# Shaping a nanobody against a bacterial winged helix-turn-helix regulator

The target is a bacterial winged helix-turn-helix transcriptional regulator.

Target sequence: MKETLNTLRVLAEENRLRIFMALHEQELCVCQIVALLGLAASTTSKHLALMYQAGILDQRKEGRWAHYRVSREWLGDNARLATWLSGELAGSPRMQSDRGRLAKIFAMPPEKLCQPLEKCAPDKPVSRNRGRQR

Starting nanobody, numbered sequentially along the chain: EVQLVESGGGLVQPGGSLTLSCAASGSIFNVLLTAWYRQAPGKKRELVAGILSNGYPVYMDSVKGRFTISRDNAKNSVYLQMNSLRAEDTAVYYCAARALDWSGPQRFYWGQGTLVTVSS

The two are predicted to dock like this:
């Protein structure tokens, strides 16, 4: 059972609305979301966890990093709300700024990514524990 | 797997125009960004313009107002209209894409490049 009140409580925060709009039609890794928001990684992860626990986001893991998208099941159950939010927010100055930042994040070639962003790269997770014992 | 093929490069006089095309072949579940980069001799490769899957464009400052990026989803192609060309626009131009494979990671793909020379 999906709870409308819980959805509204989770989305009633500026940075979670920014995450929702960025993930509305695309998947991002956590380091791309951190770069978009400009917040500490721990703060961004707390927002993502709240949205995941509420069923708004789906997660898949790749190494130690997570990728997120808006849940297709949640979108189906909340289509009118999602459509209304997208329409209300799309023209706002914050969303215009976020689109520009996202385009620049996507334009970073792999050789230009810093170590944290490279840990979200899809080909190989970075590991510190070579020859790890059981 | 995606291949990107650029076309439209060549020799042009200052003040002239060129249109670069980038055609994608193969299957990608989600193209997040398609962009044009350029590399002049002795310089690092730099972003010129990019376009998100929803059509939102980005430009470097020196090309704003002169260059226009667009996409045609039906032809799976992205175009760079370059107007008022200057000698400093001389470079090899690369098409690039960041995309998701189905159920897979994001990947970054490069074309082979097309030379643009702006010279009298």
């Amino acid at each position: 059972m999906k709870e409308t009140l819980n959805t509204l409580r989770v989305l009633a925060e500026e940075n979670r609305l920014r995450i929702f709009m960025a993930l509305h039609e695309q998947e991002l890794c956590v380091c791309q979301i951190v770069a978009l928001l400009g917040l500490a990684a721990s703060t961004t992860s707390k927002h993502l966890a709240l949205m995941y626990q509420a069923g708004i986001l789906d997660q898949r893991k790749e190494g130690r990093w997570a990728h997120y998208r808006v849940s297709r099941e949640w979108l189906g159950d909340n289509a009118r709300l999602a459509t209304w939010l997208s329409g209300e927010l799309a023209g706002s100055p914050r969303m215009q700024s976020d689109r520009g930042r996202l385009a620049k994040i996507f334009a970073m070639p792999p050789e230009k990514l810093c170590q944290p962003l490279e840990k979200c790269a899809p080909d190989k997770p970075v590991s510190r524990n070579r020859g790890r014992q059981r | 797997e995606v291949q990107l093929v650029e076309s439209g490069g060549g020799l042009v006089q200052p003040g002239g125009s060129l249109t670069l095309s980038c055609a994608a072949s193969g299957s990608i579940f989600n193209v997040l960004l398609t962009a044009w980069y350029r590399q002049a001799p002795g310089k690092k490769r730099e972003l010129v313009a990019g376009i998100l899957s929803n059509g939102y464009p980005v430009y470097m400052d020196s090309v704003k107002g002169r260059f226009t990026i667009s996409r045609d989803n039906a032809k799976n192609s992205v175009y760079l209209q370059m107007n008022s060309l200057r000698a400093e626009d001389t470079a090899v131009y690369y098409c690039a894409a960041r995309a998701l494979d189905w159920s897979g990671p994001q990947r970054f793909y490069w074309g082979q490049g097309t030379l643009v020379t702006v010279s009298s």

Every structure here, and every gain or loss in binding, is computed rather than measured.

## Nonpolar contacts around the target's A103 to P110

Problem 1. How does V58S compare in affinity with the running best, for now the starting nanobody?

Solution. It is predicted to fall far short. In CDR2, V58 rests against the target's A103 and K104; with serine, the binder cannot be placed reliably. A small hydroxyl probably replaces valine's nonpolar surface poorly.

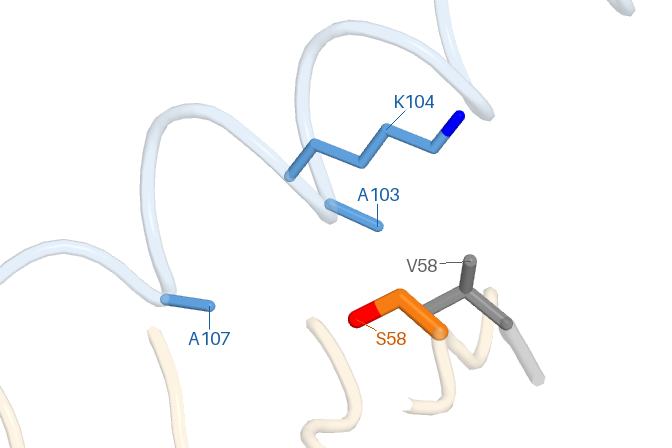
V58S near target A103, K104 and A107, with the old side chain gray, the new one orange and target residues blue. These views use one predicted model apiece and draw its polar contacts as dashes; the discussion ignores those that don't recur across predictions.

Problem 2. Does F29V+L32I improve binding?

Solution. No, predicted binding declines. In CDR1, F29 has no lasting contact, while L32 lies against target F106. The variant's position is uncertain, and neither substitution can be blamed separately.

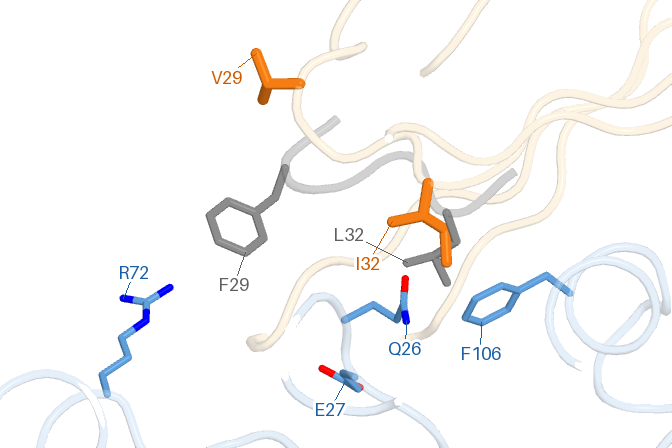
F29V+L32I with target Q26, E27, R72 and F106.

Problem 3. Does V58W make a better or a worse binder?

Solution. A far worse one, by prediction. Valine's fit against target A103 and K104 gives way to no dependable arrangement. Since serine also loses, this site seems to suit a compact nonpolar group.

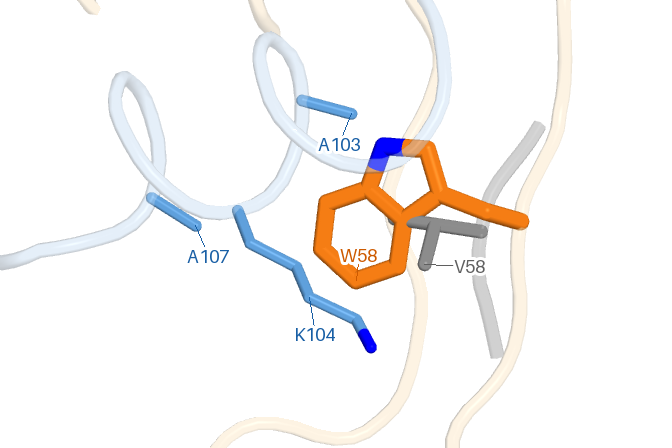
V58W laid onto the earlier design's pose, beside target A103, K104 and A107.

Problem 4. True or false: F108L favors binding.

Solution. False; it is expected to disfavor it. In CDR3, F108 meets target P110, and aromatic rings often pack well against proline. Leucine may fit less well, though its contacts are too uncertain to read.

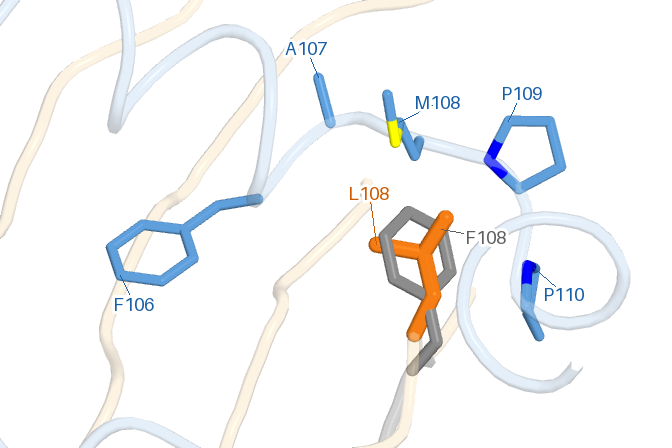
F108L beside target F106 through P110.

Problem 5. What should L32H do to binding strength?

Solution. Weaken it, the prediction says. Leucine touches target F106, whereas the histidine variant has no trustworthy placement. A polar ring may suit that oily neighbor less. The starting nanobody remains the running best.

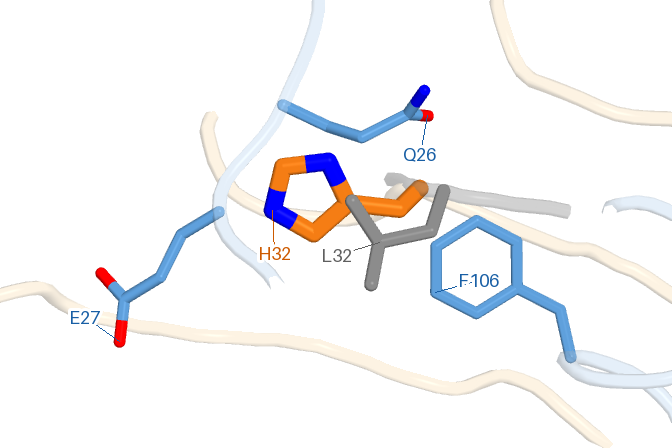
L32H with target Q26, E27 and F106.

## CDR3 and the target's strands

Problem 6. Is the P105R version a better binder than the running best?

Solution. Yes, it is predicted to be, and it becomes the running best. In CDR3, proline touches target E62; arginine instead lies along target R60, despite their like charges. Binder L32 and L52 gain contacts with target Q26 and R99 respectively, while binder V58 loses target K104. The added packing may outweigh the repulsion.

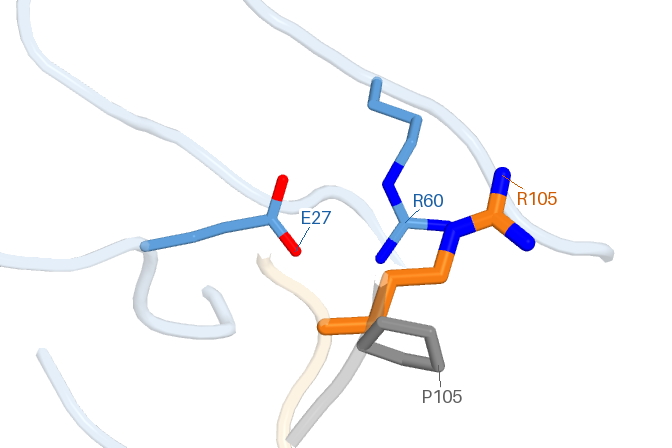
P105R near target E27 and R60, with the old binder laid onto the new pose.

Problem 7. How does L100Y compare in affinity with the running best?

Solution. It is predicted to outperform it, and is kept. Leucine has no stable partner, but tyrosine packs against target E27 and H67, hydrogen-bonding to the E27 backbone and to H67. A ring with a polar tip seems well matched here. Binder G104 also regains a backbone hydrogen bond to target R60, binder R105's charge is no longer near that arginine, and binder Q106 loses its bond to the target's E27 backbone.

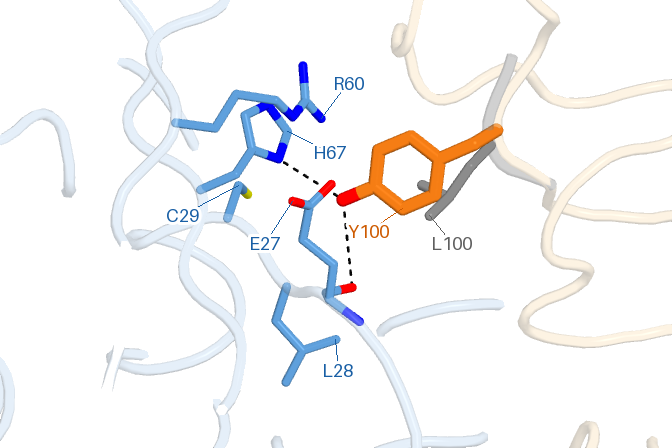
L100Y near target E27, R60 and H67, with the old binder laid onto the new pose.

## The target's F106 helix and its surroundings

Problem 8. Does Y56F+R98H improve binding?

Solution. Yes, computed binding improves, and both substitutions carry forward. In CDR2, F56 still covers target R99 and G100, without tyrosine's hydrogen bond to the Q96 backbone. In CDR3, H98 preserves arginine's packing and backbone bond with target F106, gives up the bond to M108 and reaches P110. Snugger packing may compensate, but the credit cannot be divided.

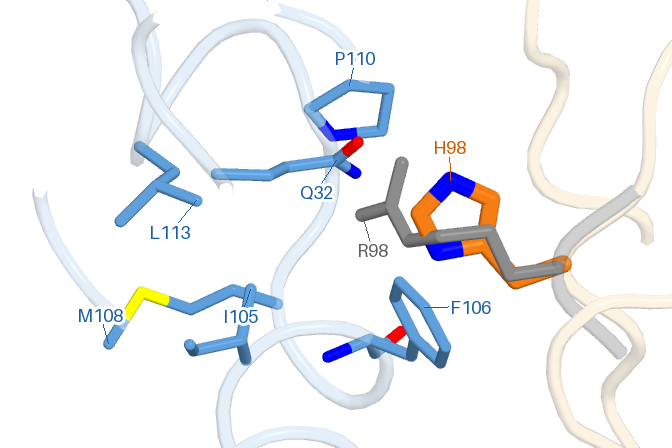
R98H among target Q32, F106, M108 and P110.

Problem 9. On this background, does F108L make a better or a worse binder?

Solution. A worse one again, as modelled. Binder F108 now spans target A107, M108 and P109, while leucine reaches only P109. Binder L33 and L47 also lose target A107. New packing by binder Y37 on target A107 and binder Q106 on target P110 apparently cannot replace the broad ring.

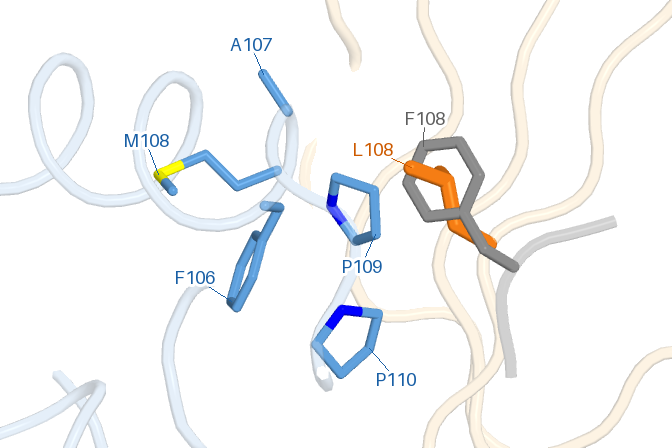
F108L with target A107, M108, P109 and P110.

Problem 10. True or false: H98V favors binding.

Solution. False; predicted binding suffers. Histidine bonds to the target's F106 backbone and nestles against F106 and P110. Valine, shorter and without a side-chain donor, only grazes F106, which may explain the loss. Binder Y100 also loses its hydrogen bond to target H67.

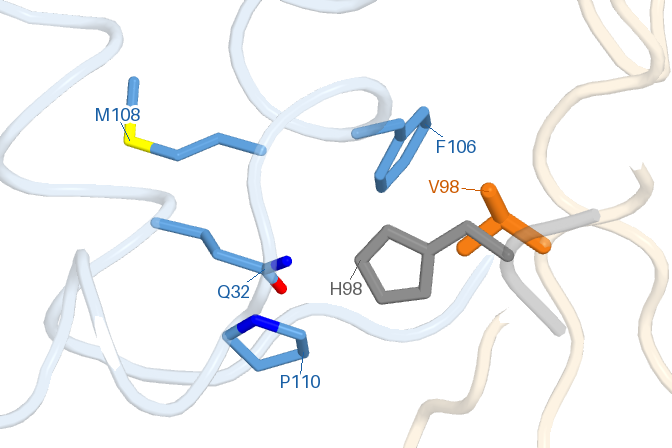
H98V with target Q32, F106, M108 and P110.

Problem 11. What would you expect G104A+F108Y to do to binding?

Solution. It is predicted to weaken it. Binder A104 retains glycine's backbone bond to target R60. Binder Y108 still touches target A107 and bonds to its backbone, but leaves M108 and P109, while binder Y100 parts from target H67. These losses plausibly outweigh the new bond, though either substitution could be responsible.

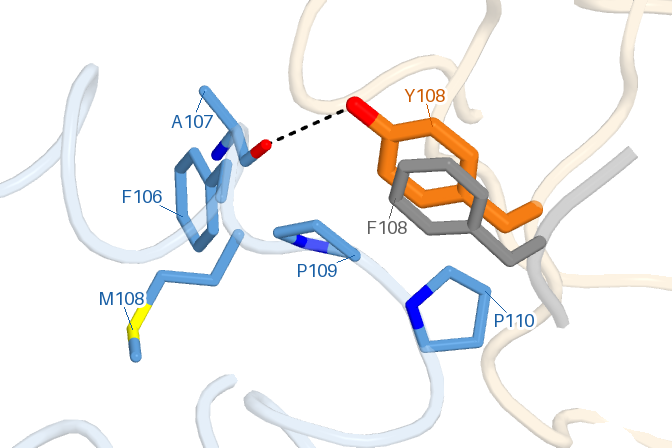
F108Y beside target F106 through P110.

Problem 12. Is L33H+Y100H a better binder than the running best?

Solution. No, it is a far poorer one in the prediction. In CDR1, L33 contacts target A103, F106 and A107; histidine keeps only F106 and hydrogen-bonds to Q26. Binder H100 merely brushes target E27, where tyrosine holds E27 and H67.

The binder also shifts. Its A35 and Y37 pack against target A107 and its W102 backbone bonds to target E27, but its L32 leaves target Q26 and F106, and its L52 leaves target R99. Disturbing separate patches together may explain so large a drop.

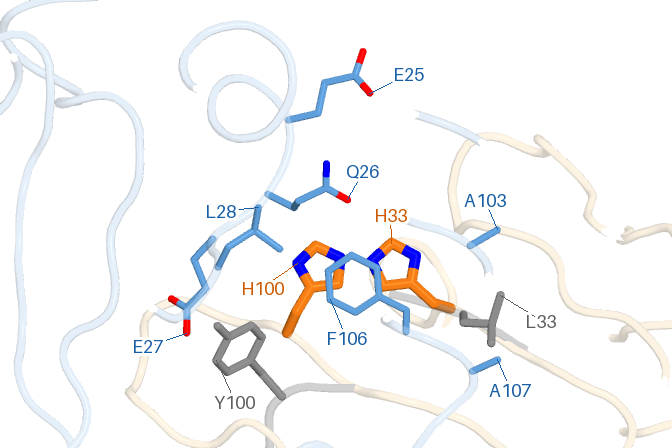
L33H+Y100H with target Q26, E27, A103, F106 and A107.

Problem 13. How does L33V compare in affinity with the running best?

Solution. Its computed affinity is far lower. Valine keeps target F106 but loses A103 and A107. Being nonpolar is apparently not enough: this position seems to need leucine's reach.

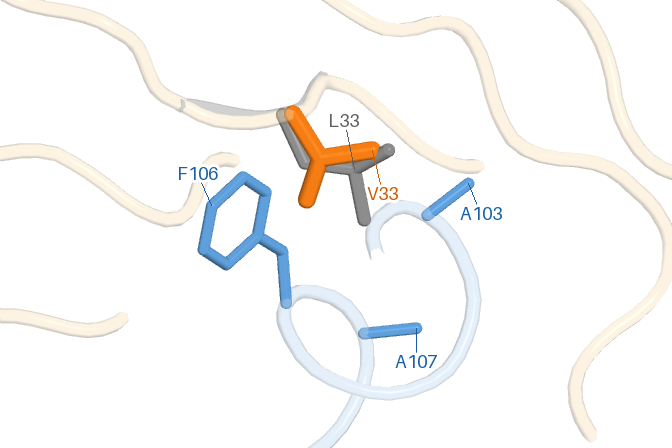
L33V with target A103, F106 and A107.

## Charged residues: the target's E27, R60, E62 and R99

Problem 14. Does Y100V+R105Y improve binding?

Solution. No, modelled binding declines. Binder V100 loses tyrosine's hold on target E27 and H67. Binder R105, which by now forms a salt bridge with target E62, gives way to a ring touching target E62, K124, P125 and V126. That wider contact seems not to repay the combined losses, so the running best is still the design from trial 8.

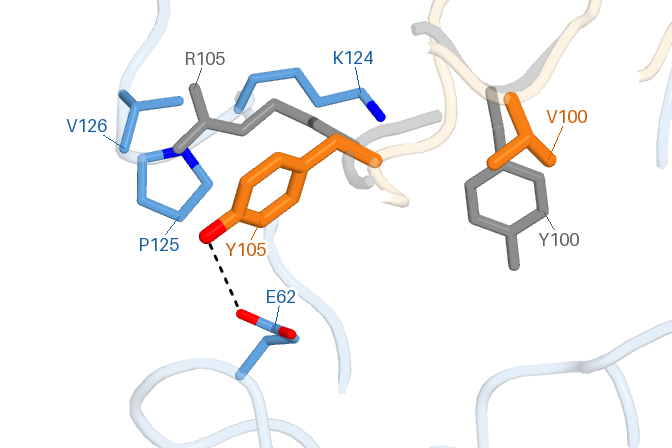
Y100V+R105Y with target E62, K124, P125 and V126, the old binder laid onto the new pose.

Problem 15. Does N54D+G104R make a better or a worse binder?

Solution. A better one, by prediction, and the new running best. In CDR2, D54 trades asparagine's hydrogen bond to target E25 for a salt bridge with target R99. In CDR3, R104 keeps the backbone bond to target R60, packs against it and forms a salt bridge with target E27. Pairing opposite charges probably outweighs R104's closeness to the target's positive R60 and R69, though neither substitution is tested alone.

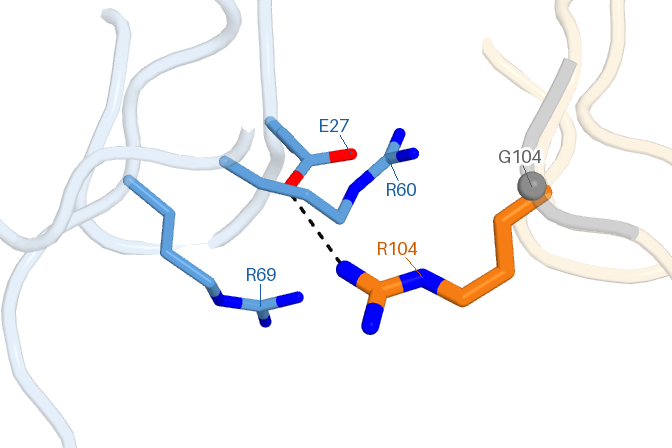
G104R with target E27, R60 and R69.

Problem 16. True or false: F56E+R105E favors binding.

Solution. False; it is predicted to disfavor binding strongly. Binder E56 touches target R99, as phenylalanine does, but gains no salt bridge. Binder E105 scarcely meets target E62, arginine's former salt-bridge partner, plausibly because the acids repel. Binder R104 also loses its bridge to target E27. Binder Y37 gains packing on target A107 and binder S53 a hydrogen bond to target Q26, evidently too little in return.

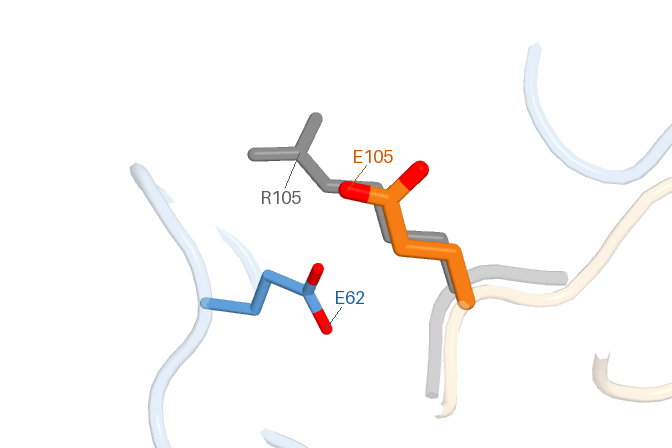
R105E beside target E62.

Problem 17. What should D54Y+Y100K do to binding strength?

Solution. It is expected to weaken it. Binder Y54 lies against target E25 and R99 but forfeits aspartate's salt bridge. Binder K100 pairs with target E27, yet sits near the positive R60 and lacks tyrosine's packing and hydrogen bonds. Binder F56 gains contact with target Q96. The new salt bridge apparently costs more than it brings, and the pair is not kept.

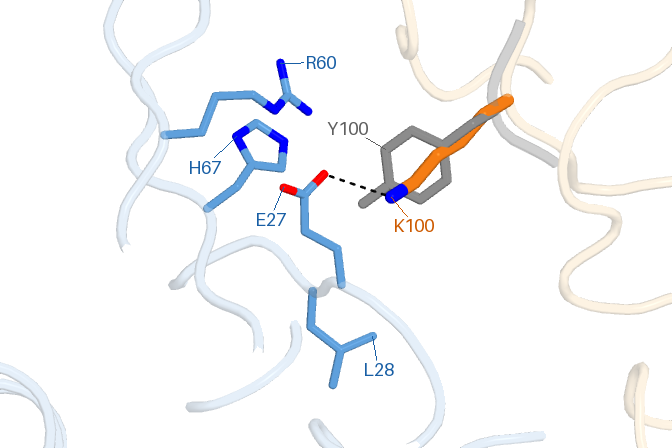
Y100K with target E27, L28, R60 and H67.

## The whole interface

The best design is that of trial 15, carrying N54D+Y56F+R98H+L100Y+G104R+P105R. It is predicted to bind far better than the start, with moderate confidence in the modelled interface.

Final sequence: EVQLVESGGGLVQPGGSLTLSCAASGSIFNVLLTAWYRQAPGKKRELVAGILSDGFPVYMDSVKGRFTISRDNAKNSVYLQMNSLRAEDTAVYYCAAHAYDWSRRQRFYWGQGTLVTVSS

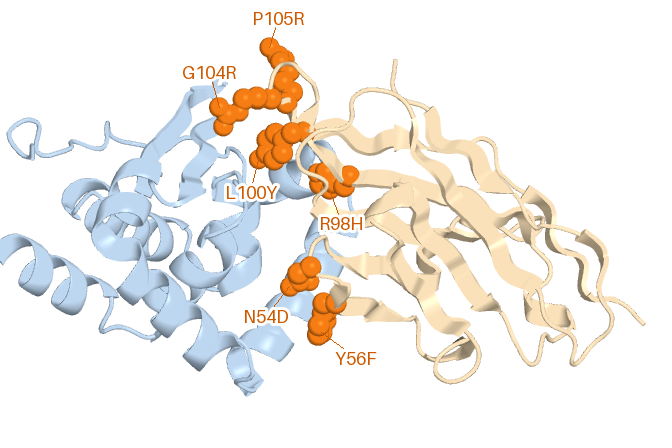
The final complex, target pale blue and binder pale orange, with side chains that differ from the start as orange spheres.

What, then, does this target want? Around its A103, F106 and A107, the predictions favor well-fitted nonpolar side chains: leucine at binder positions 32 and 33, and valine at 58. Just beyond, they favor binder H98, which packs and bonds to the target backbone, and binder F108, whose ring covers target A107 to P109.

On the polar side, they favor binder Y100 against target E27 and H67, and binder R105, which ends up paired with target E62; each helps as a single substitution. Binder D54 and R104, facing target R99 and E27, are supported only together, and binder F56 only alongside H98.

The predictions argue against shortening the binder's L33, making position 58 small and polar or very bulky, replacing the rings at 98, 100 or 108 with aliphatic side chains, and placing acids at 56 and 105 together.